Mutating a minibinder against a cytochrome c domain

The binder covers a largely helical surface of a cytochrome c domain-containing protein from Candidatus Jettenia ecosi. Tyrosine, histidine and valine side chains lie near the start of the target chain, with an arginine and a proline-bearing loop completing the patch. The structures are computed, and every effect on binding is a judgment drawn from a modelled interface, with nothing measured.

Target sequence: MNAKDLFEYHCVTCHGGDGKGTKRGQALKAPNLSDANWQASRKDEEILNSIINGKNKMPRWSDKLKEEEIQSLARYVRRLAPQKRP

Starting binder, 91 residues: SNLFEYYSDEEAMRIAHAMVDTFEAILRREGRLSKEQRRLYMQSLNLLAMVAEESGDAPAAARYFEKARLMRELFSRSPNWREGYEAIINQ

A model of the two together, with the target as the first chain:
Amino acid sequence: MNAKDLFEYHCVTCHGGDGKGTKRGQALKAPNLSDANWQASRKDEEILNSIINGKNKMPRWSDKLKEEEIQSLARYVRRLAPQKRP
Amino acid sequence: SNLFEYYSDEEAMRIAHAMVDTFEAILRREGRLSKEQRRLYMQSLNLLAMVAEESGDAPAAARYFEKARLMRELFSRSPNWREGYEAIINQ
Repeated sequence: MNAKDLFEYHCVTCHGGDGKGTKRGQALKAPNLSDANWQASRKDEEILNSIINGKNKMPRWSDKLKEEEIQSLARYVRRLAPQKRP
Repeated sequence: SNLFEYYSDEEAMRIAHAMVDTFEAILRREGRLSKEQRRLYMQSLNLLAMVAEESGDAPAAARYFEKARLMRELFSRSPNWREGYEAIINQ
């Protein structure tokens, strides 16, 4: 299953289809994944670890998804960034 | 976009339960769901799991997350999904 489908299945409830966050996600303090400042402030390893271990109200995904699927999601999160940064 | 983006948790829960019931009836009858139906079904299971976890119902949250995992694996295979679905619900 590709990362877009996995994201649509499991992540959009809180992060939205564009990564900006839903009303529910914002109430749970989910970051705007499409924000250039947020993207620049995070190392690849930090995004990966957040998915693996969970963070704040985001559930741990290491026991729910295969390692390769989590890695694909981390890469997919990077694709939600604006193409050009200031 | 997310179907549940604009609903309160109570409304979203009610809709999620209705979606799960409706799409499982279609699976039992037809053995398949469209891509959009699978997306909505999975989002409904995920919402139920997350709301259960937030309300402190760890057993319910675990059941919804596990069901989502099993159904995701099922949907990764070629249709027809009827037999696989029946095996999942009969565990």

Each variant places one mutation in the incumbent, the best binder so far, and is compared with it.

N46H alters the binder's second helix, where Asn46 rests against target His10 and hydrogen bonds to its backbone. Predicted binding is weaker, and the model cannot place the variant with confidence. The ring may be too bulky here, though an uncertain structure cannot establish that.

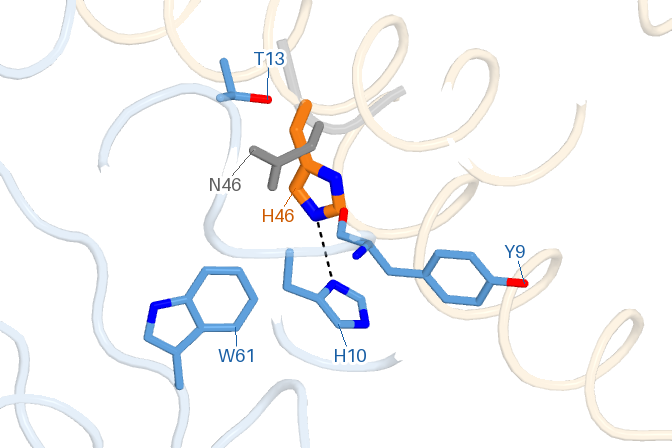
N46H near target Tyr9, His10, Thr13 and Trp61, with the old side chain gray, the new one orange and target residues blue. Only one of the repeated predictions is pictured each time, with dashes for its possible hydrogen bonds; the description keeps to bonds found in a majority of the models.

F75I, in the third helix, replaces a phenylalanine that only grazes target Tyr9. Predicted affinity increases, and this variant becomes the incumbent. Ile75 packs against both Met1 and Tyr9 of the target, suggesting that a compact, branched hydrocarbon fits there better than a flat ring. Elsewhere, binder Glu5 gains a backbone hydrogen bond with target Lys23, while binder Glu54 and Arg72 lose their packing on target Leu28 and Tyr9, respectively.

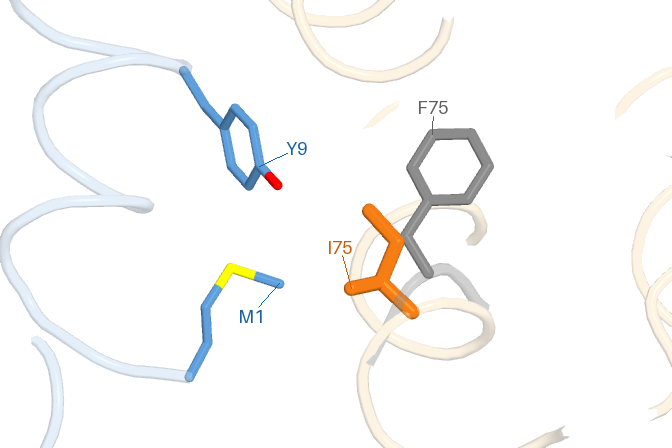
F75I with target Met1 and Tyr9.

Next door, S76Q lengthens a serine that scarcely reaches target Met1. Predicted binding is essentially unchanged, and the serine stays. Gln76 does pack against Met1, but a polar side chain touching the chain's end apparently adds little.

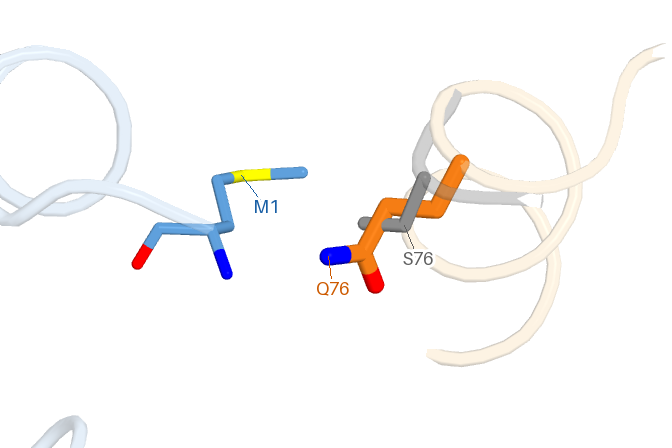
S76Q beside target Met1.

R39F puts an aromatic ring in the second helix, where Arg39 brushes target Glu8 and Tyr9. Predicted affinity decreases. Phe39 packs against both residues, so the extra contact does not account for the result. Removing a positive charge near the acidic Glu8 may be the cost.

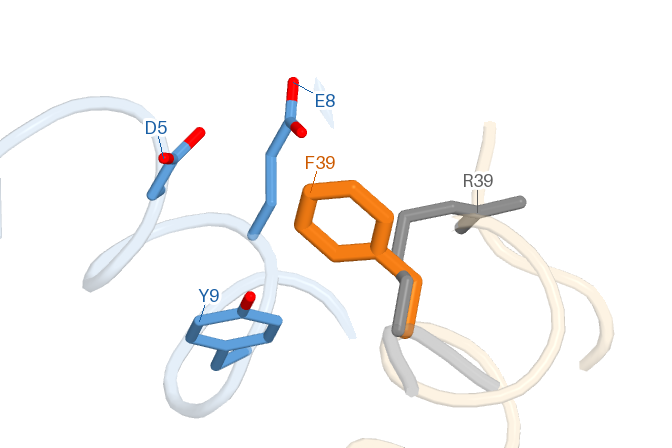
R39F with target Asp5, Glu8 and Tyr9.

Q43N shortens Gln43, which hydrogen bonds to the backbone of target Glu8 and lies against Tyr9 and Val12. There is no appreciable change in predicted binding, so the incumbent stands. Asn43 gives up the packing but bonds to the backbones of both Glu8 and Tyr9, plausibly an even trade.

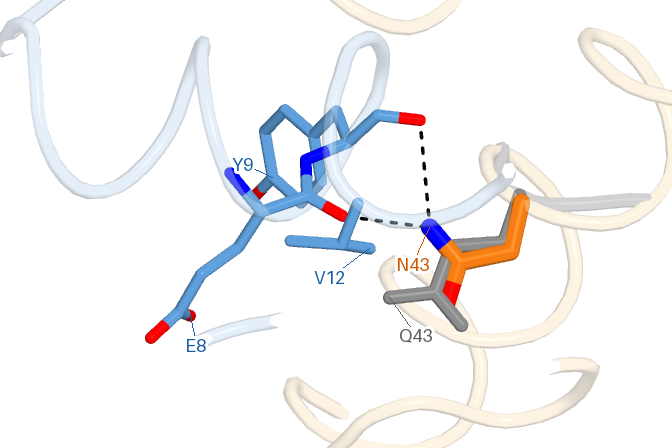
Q43N with target Glu8, Tyr9 and Val12.

R72H changes a third-helix arginine that packs against target Met1, His10 and Leu65 and hydrogen bonds to His10 and the Lys64 backbone. Predicted binding is much weaker. His72 still touches Met1 and bonds to His10, and it adds a bond to target Glu69, but it misses Lys64 and Leu65. Binder Asn46 also shifts from His10 to the target's Tyr9 backbone. Histidine seems too short to span the site as arginine does.

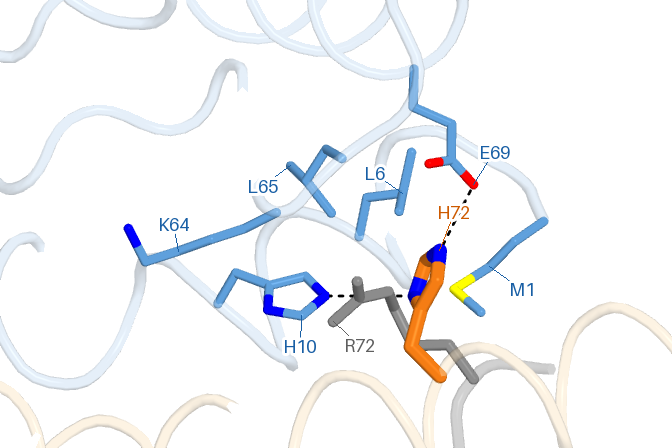
R72H among target Met1, Leu6, His10, Lys64, Leu65 and Glu69.

Q43F swaps the glutamine that bonds to the target's Glu8 backbone for a nonpolar ring. Predicted affinity decreases sharply, and no reliable arrangement of the complex emerges. Phenylalanine cannot supply that side-chain hydrogen bond, and it may also crowd the target helix.

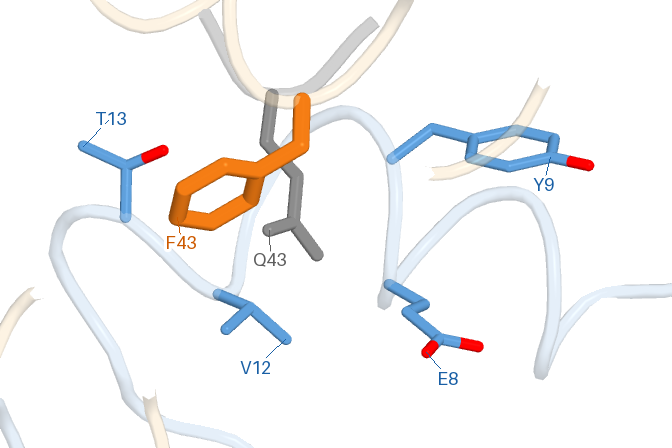
Q43F near target Glu8, Tyr9, Val12 and Thr13.

G84A adds a methyl group in the fourth helix, at a glycine with no lasting target contact. Predicted binding is improved, and G84A joins F75I in the incumbent. Ala84 makes no lasting contact either. Binder Asn2 picks up packing on target Thr13 and Thr22 but loses its bond to the Val12 backbone. The bond from binder Glu5 to target Lys23 also goes, as does the contact of binder Met50 with target Pro59. These shifts do not explain the gain; alanine favors helices more than glycine does and may steady the binder's fold.

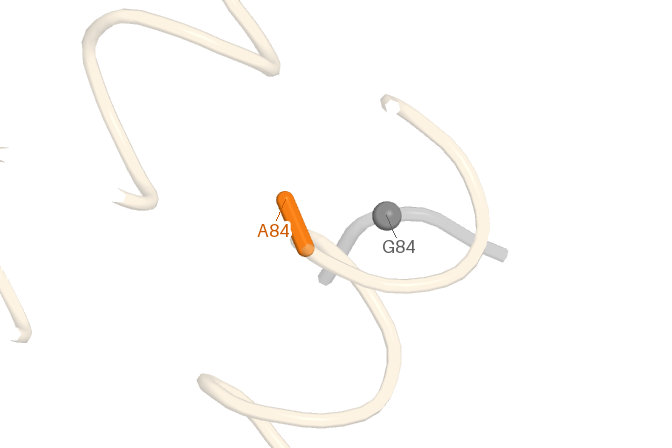
G84A, with no target residue close enough to be drawn.

R39K exchanges one basic residue for another at the light contact with target Glu8 and Tyr9. Predicted affinity holds about level, and arginine is retained. Lys39 packs against Glu8, while binder Met50 regains target Pro59 and binder Asn2 leaves target Thr22. Taken with R39F, this suggests that a flexible, positive side chain suits the position.

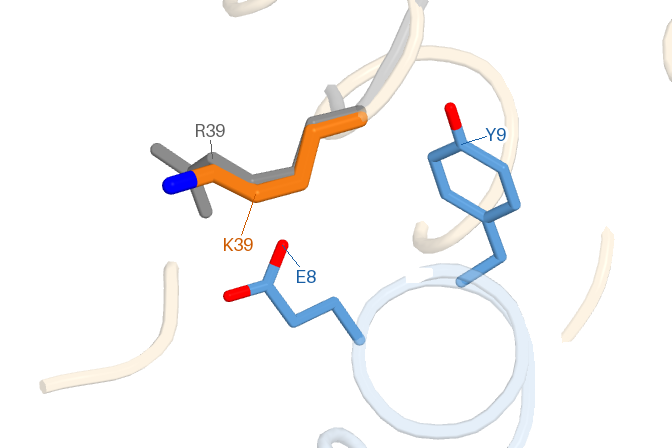
R39K beside target Glu8 and Tyr9.

R72I substitutes a branched hydrocarbon for the arginine that bonds to target His10 and the Lys64 backbone. Predicted binding is greatly reduced. Ile72 packs against target Met1 and Tyr9 but forms neither hydrogen bond. Like histidine, it fails to reach Lys64 and Leu65, which points to a need for length as well as a polar tip.

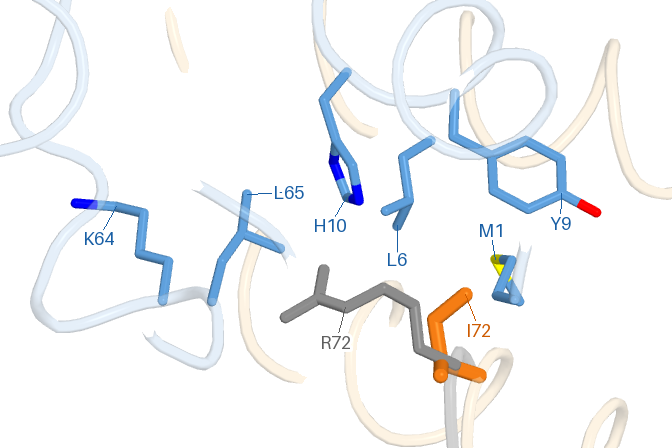
R72I among target Met1, Leu6, Tyr9, His10, Lys64 and Leu65.

N2G removes a side chain from the binder's opening loop, where Asn2 touches target Val12, Thr13 and Thr22 and bonds to the Thr13 backbone. Predicted binding stays about the same, and the mutation is not kept. Gly2 has only a glancing contact with Val12. The asparagine's contacts, which shift from variant to variant, probably contribute little.

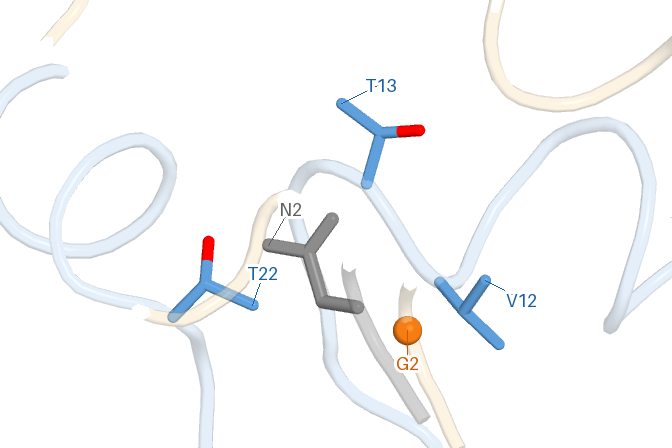
N2G with target Val12, Thr13 and Thr22.

M42Q introduces an amide in the second helix, where Met42 lies against target Tyr9. Predicted affinity decreases steeply, and the binder's placement becomes uncertain. Glutamine is similar in length to methionine but far more polar, so the tyrosine ring likely needs a hydrophobic partner here.

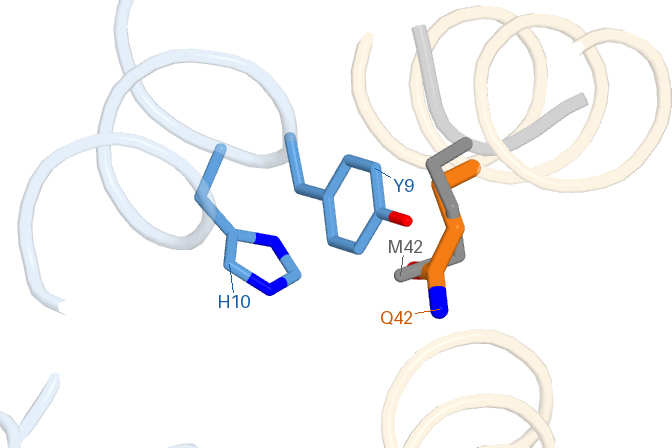
M42Q near target Tyr9 and His10.

R72P puts proline in place of the arginine linking target His10 to Lys64 and Leu65. The variant is predicted to bind far more weakly, and the model settles on no trustworthy complex. Proline lacks arginine's reach and hydrogen bond donors, and it may also distort the third helix.

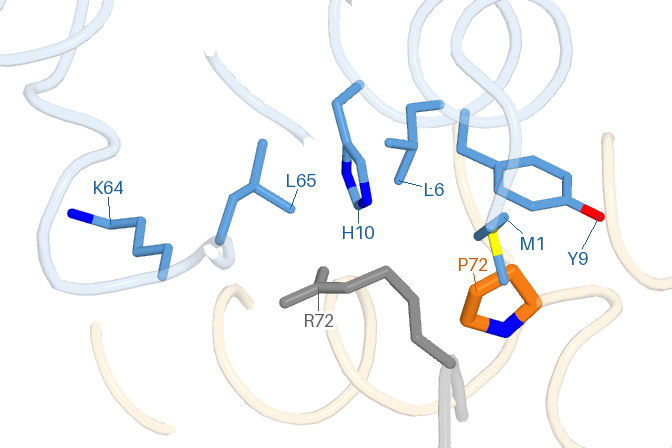
R72P laid onto the earlier design's pose, with target Met1, Leu6, Tyr9, His10, Lys64 and Leu65.

F65I replaces a third-helix ring that rests on target Pro59 and Lys64. Predicted binding is markedly reduced. Ile65 keeps Lys64 but loses Pro59; meanwhile, binder Met50 gains target Arg24 and binder Asn2 loses target Thr13. Aromatic faces pack well against proline, which may be why the swap that helps at position 75 is costly here.

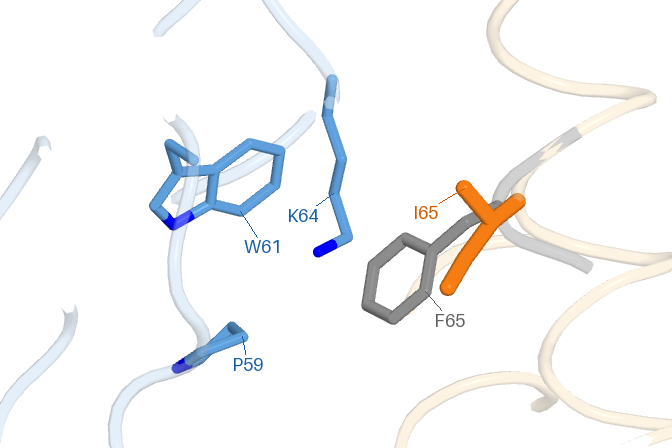
F65I with target Pro59, Trp61 and Lys64.

Q43Y brings a hydroxyl-bearing ring to Gln43, which in this incumbent bonds to the target's Glu8 backbone and touches Val12. Predicted binding is far weaker. Tyr43 packs against target Val12 and Thr13 without making the Glu8 bond. Binder Glu5 gains a bond to the target's Lys23 backbone, and binder Asn2 loses Thr13. Both amides tried here bond to the backbone and both rings fare badly, so that bond, limited space, or both probably matter.

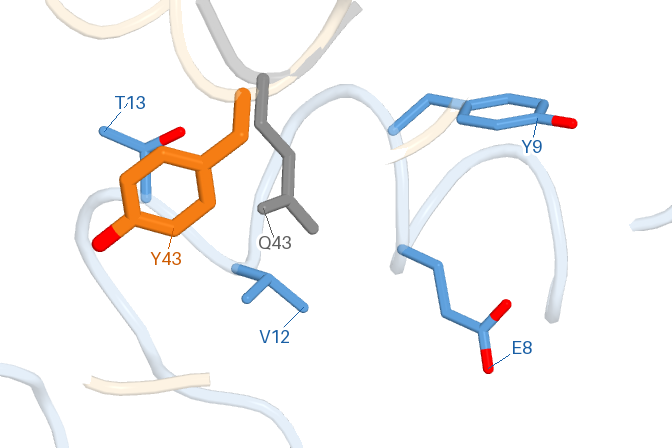
Q43Y with target Glu8, Tyr9, Val12 and Thr13.

N46T changes an asparagine that now packs against target His10 and hydrogen bonds to it and to the Tyr9 backbone. Predicted affinity increases substantially, and the variant takes over as incumbent. Thr46 makes the same contacts, so they alone do not explain the gain. Nearby, binder Arg39 packs against target Tyr9 and binder Met50 against target Pro59, while binder Asn2 trades target Thr13 and Thr22 for a bond to the Val12 backbone. Given the result with histidine, a compact polar residue may let the helix sit more snugly.

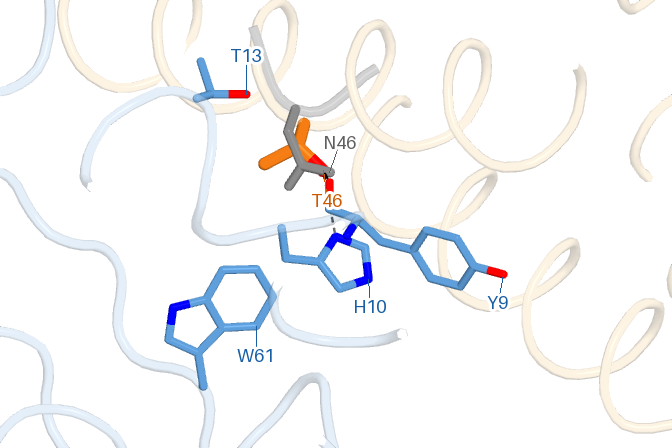
N46T with target Tyr9, His10, Thr13 and Trp61.

The best design overall carries F75I, G84A and N46T. Its predicted binding is much stronger than that of the starting binder, and its interface is modelled with confidence.

Final binder: SNLFEYYSDEEAMRIAHAMVDTFEAILRREGRLSKEQRRLYMQSLTLLAMVAEESGDAPAAARYFEKARLMRELISRSPNWREAYEAIINQ

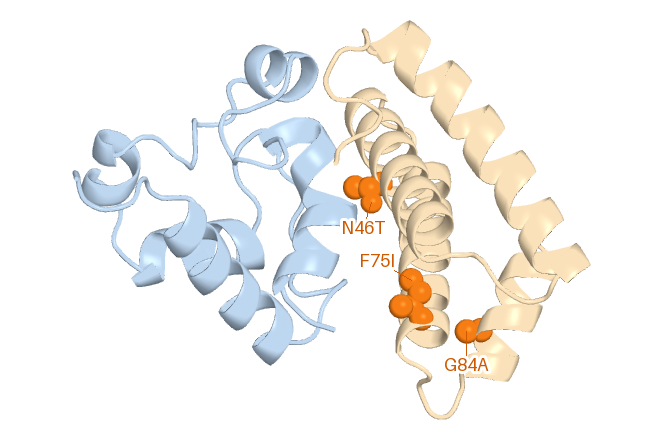
The final complex, with the target pale blue, the binder pale orange and side chains that differ from the start as orange spheres.

On this target, the predictions favor a binder built around the target's Tyr9 and His10. They favor hydrophobic methionine at binder position 42 and isoleucine at 75 against Tyr9, a small polar threonine at 46 against His10, and an amide at 43 for the Glu8 backbone. Arginine at 72 ties His10 to the target's Lys64 backbone, and phenylalanine at 65 covers target Pro59, Trp61 and Lys64. Position 39 is best kept basic, and alanine is preferred to glycine at 84, away from the interface. Binder Asp9 and Glu54 form salt bridges with target Arg24, and binder Leu47 and Met50 add packing, though none of these is varied. Positions 2 and 76 tolerate the changes tried. The predictions argue against rings at 39, 43 or 46, a polar amide at 42, loss of the ring at 65, and shorter replacements for the arginine at 72.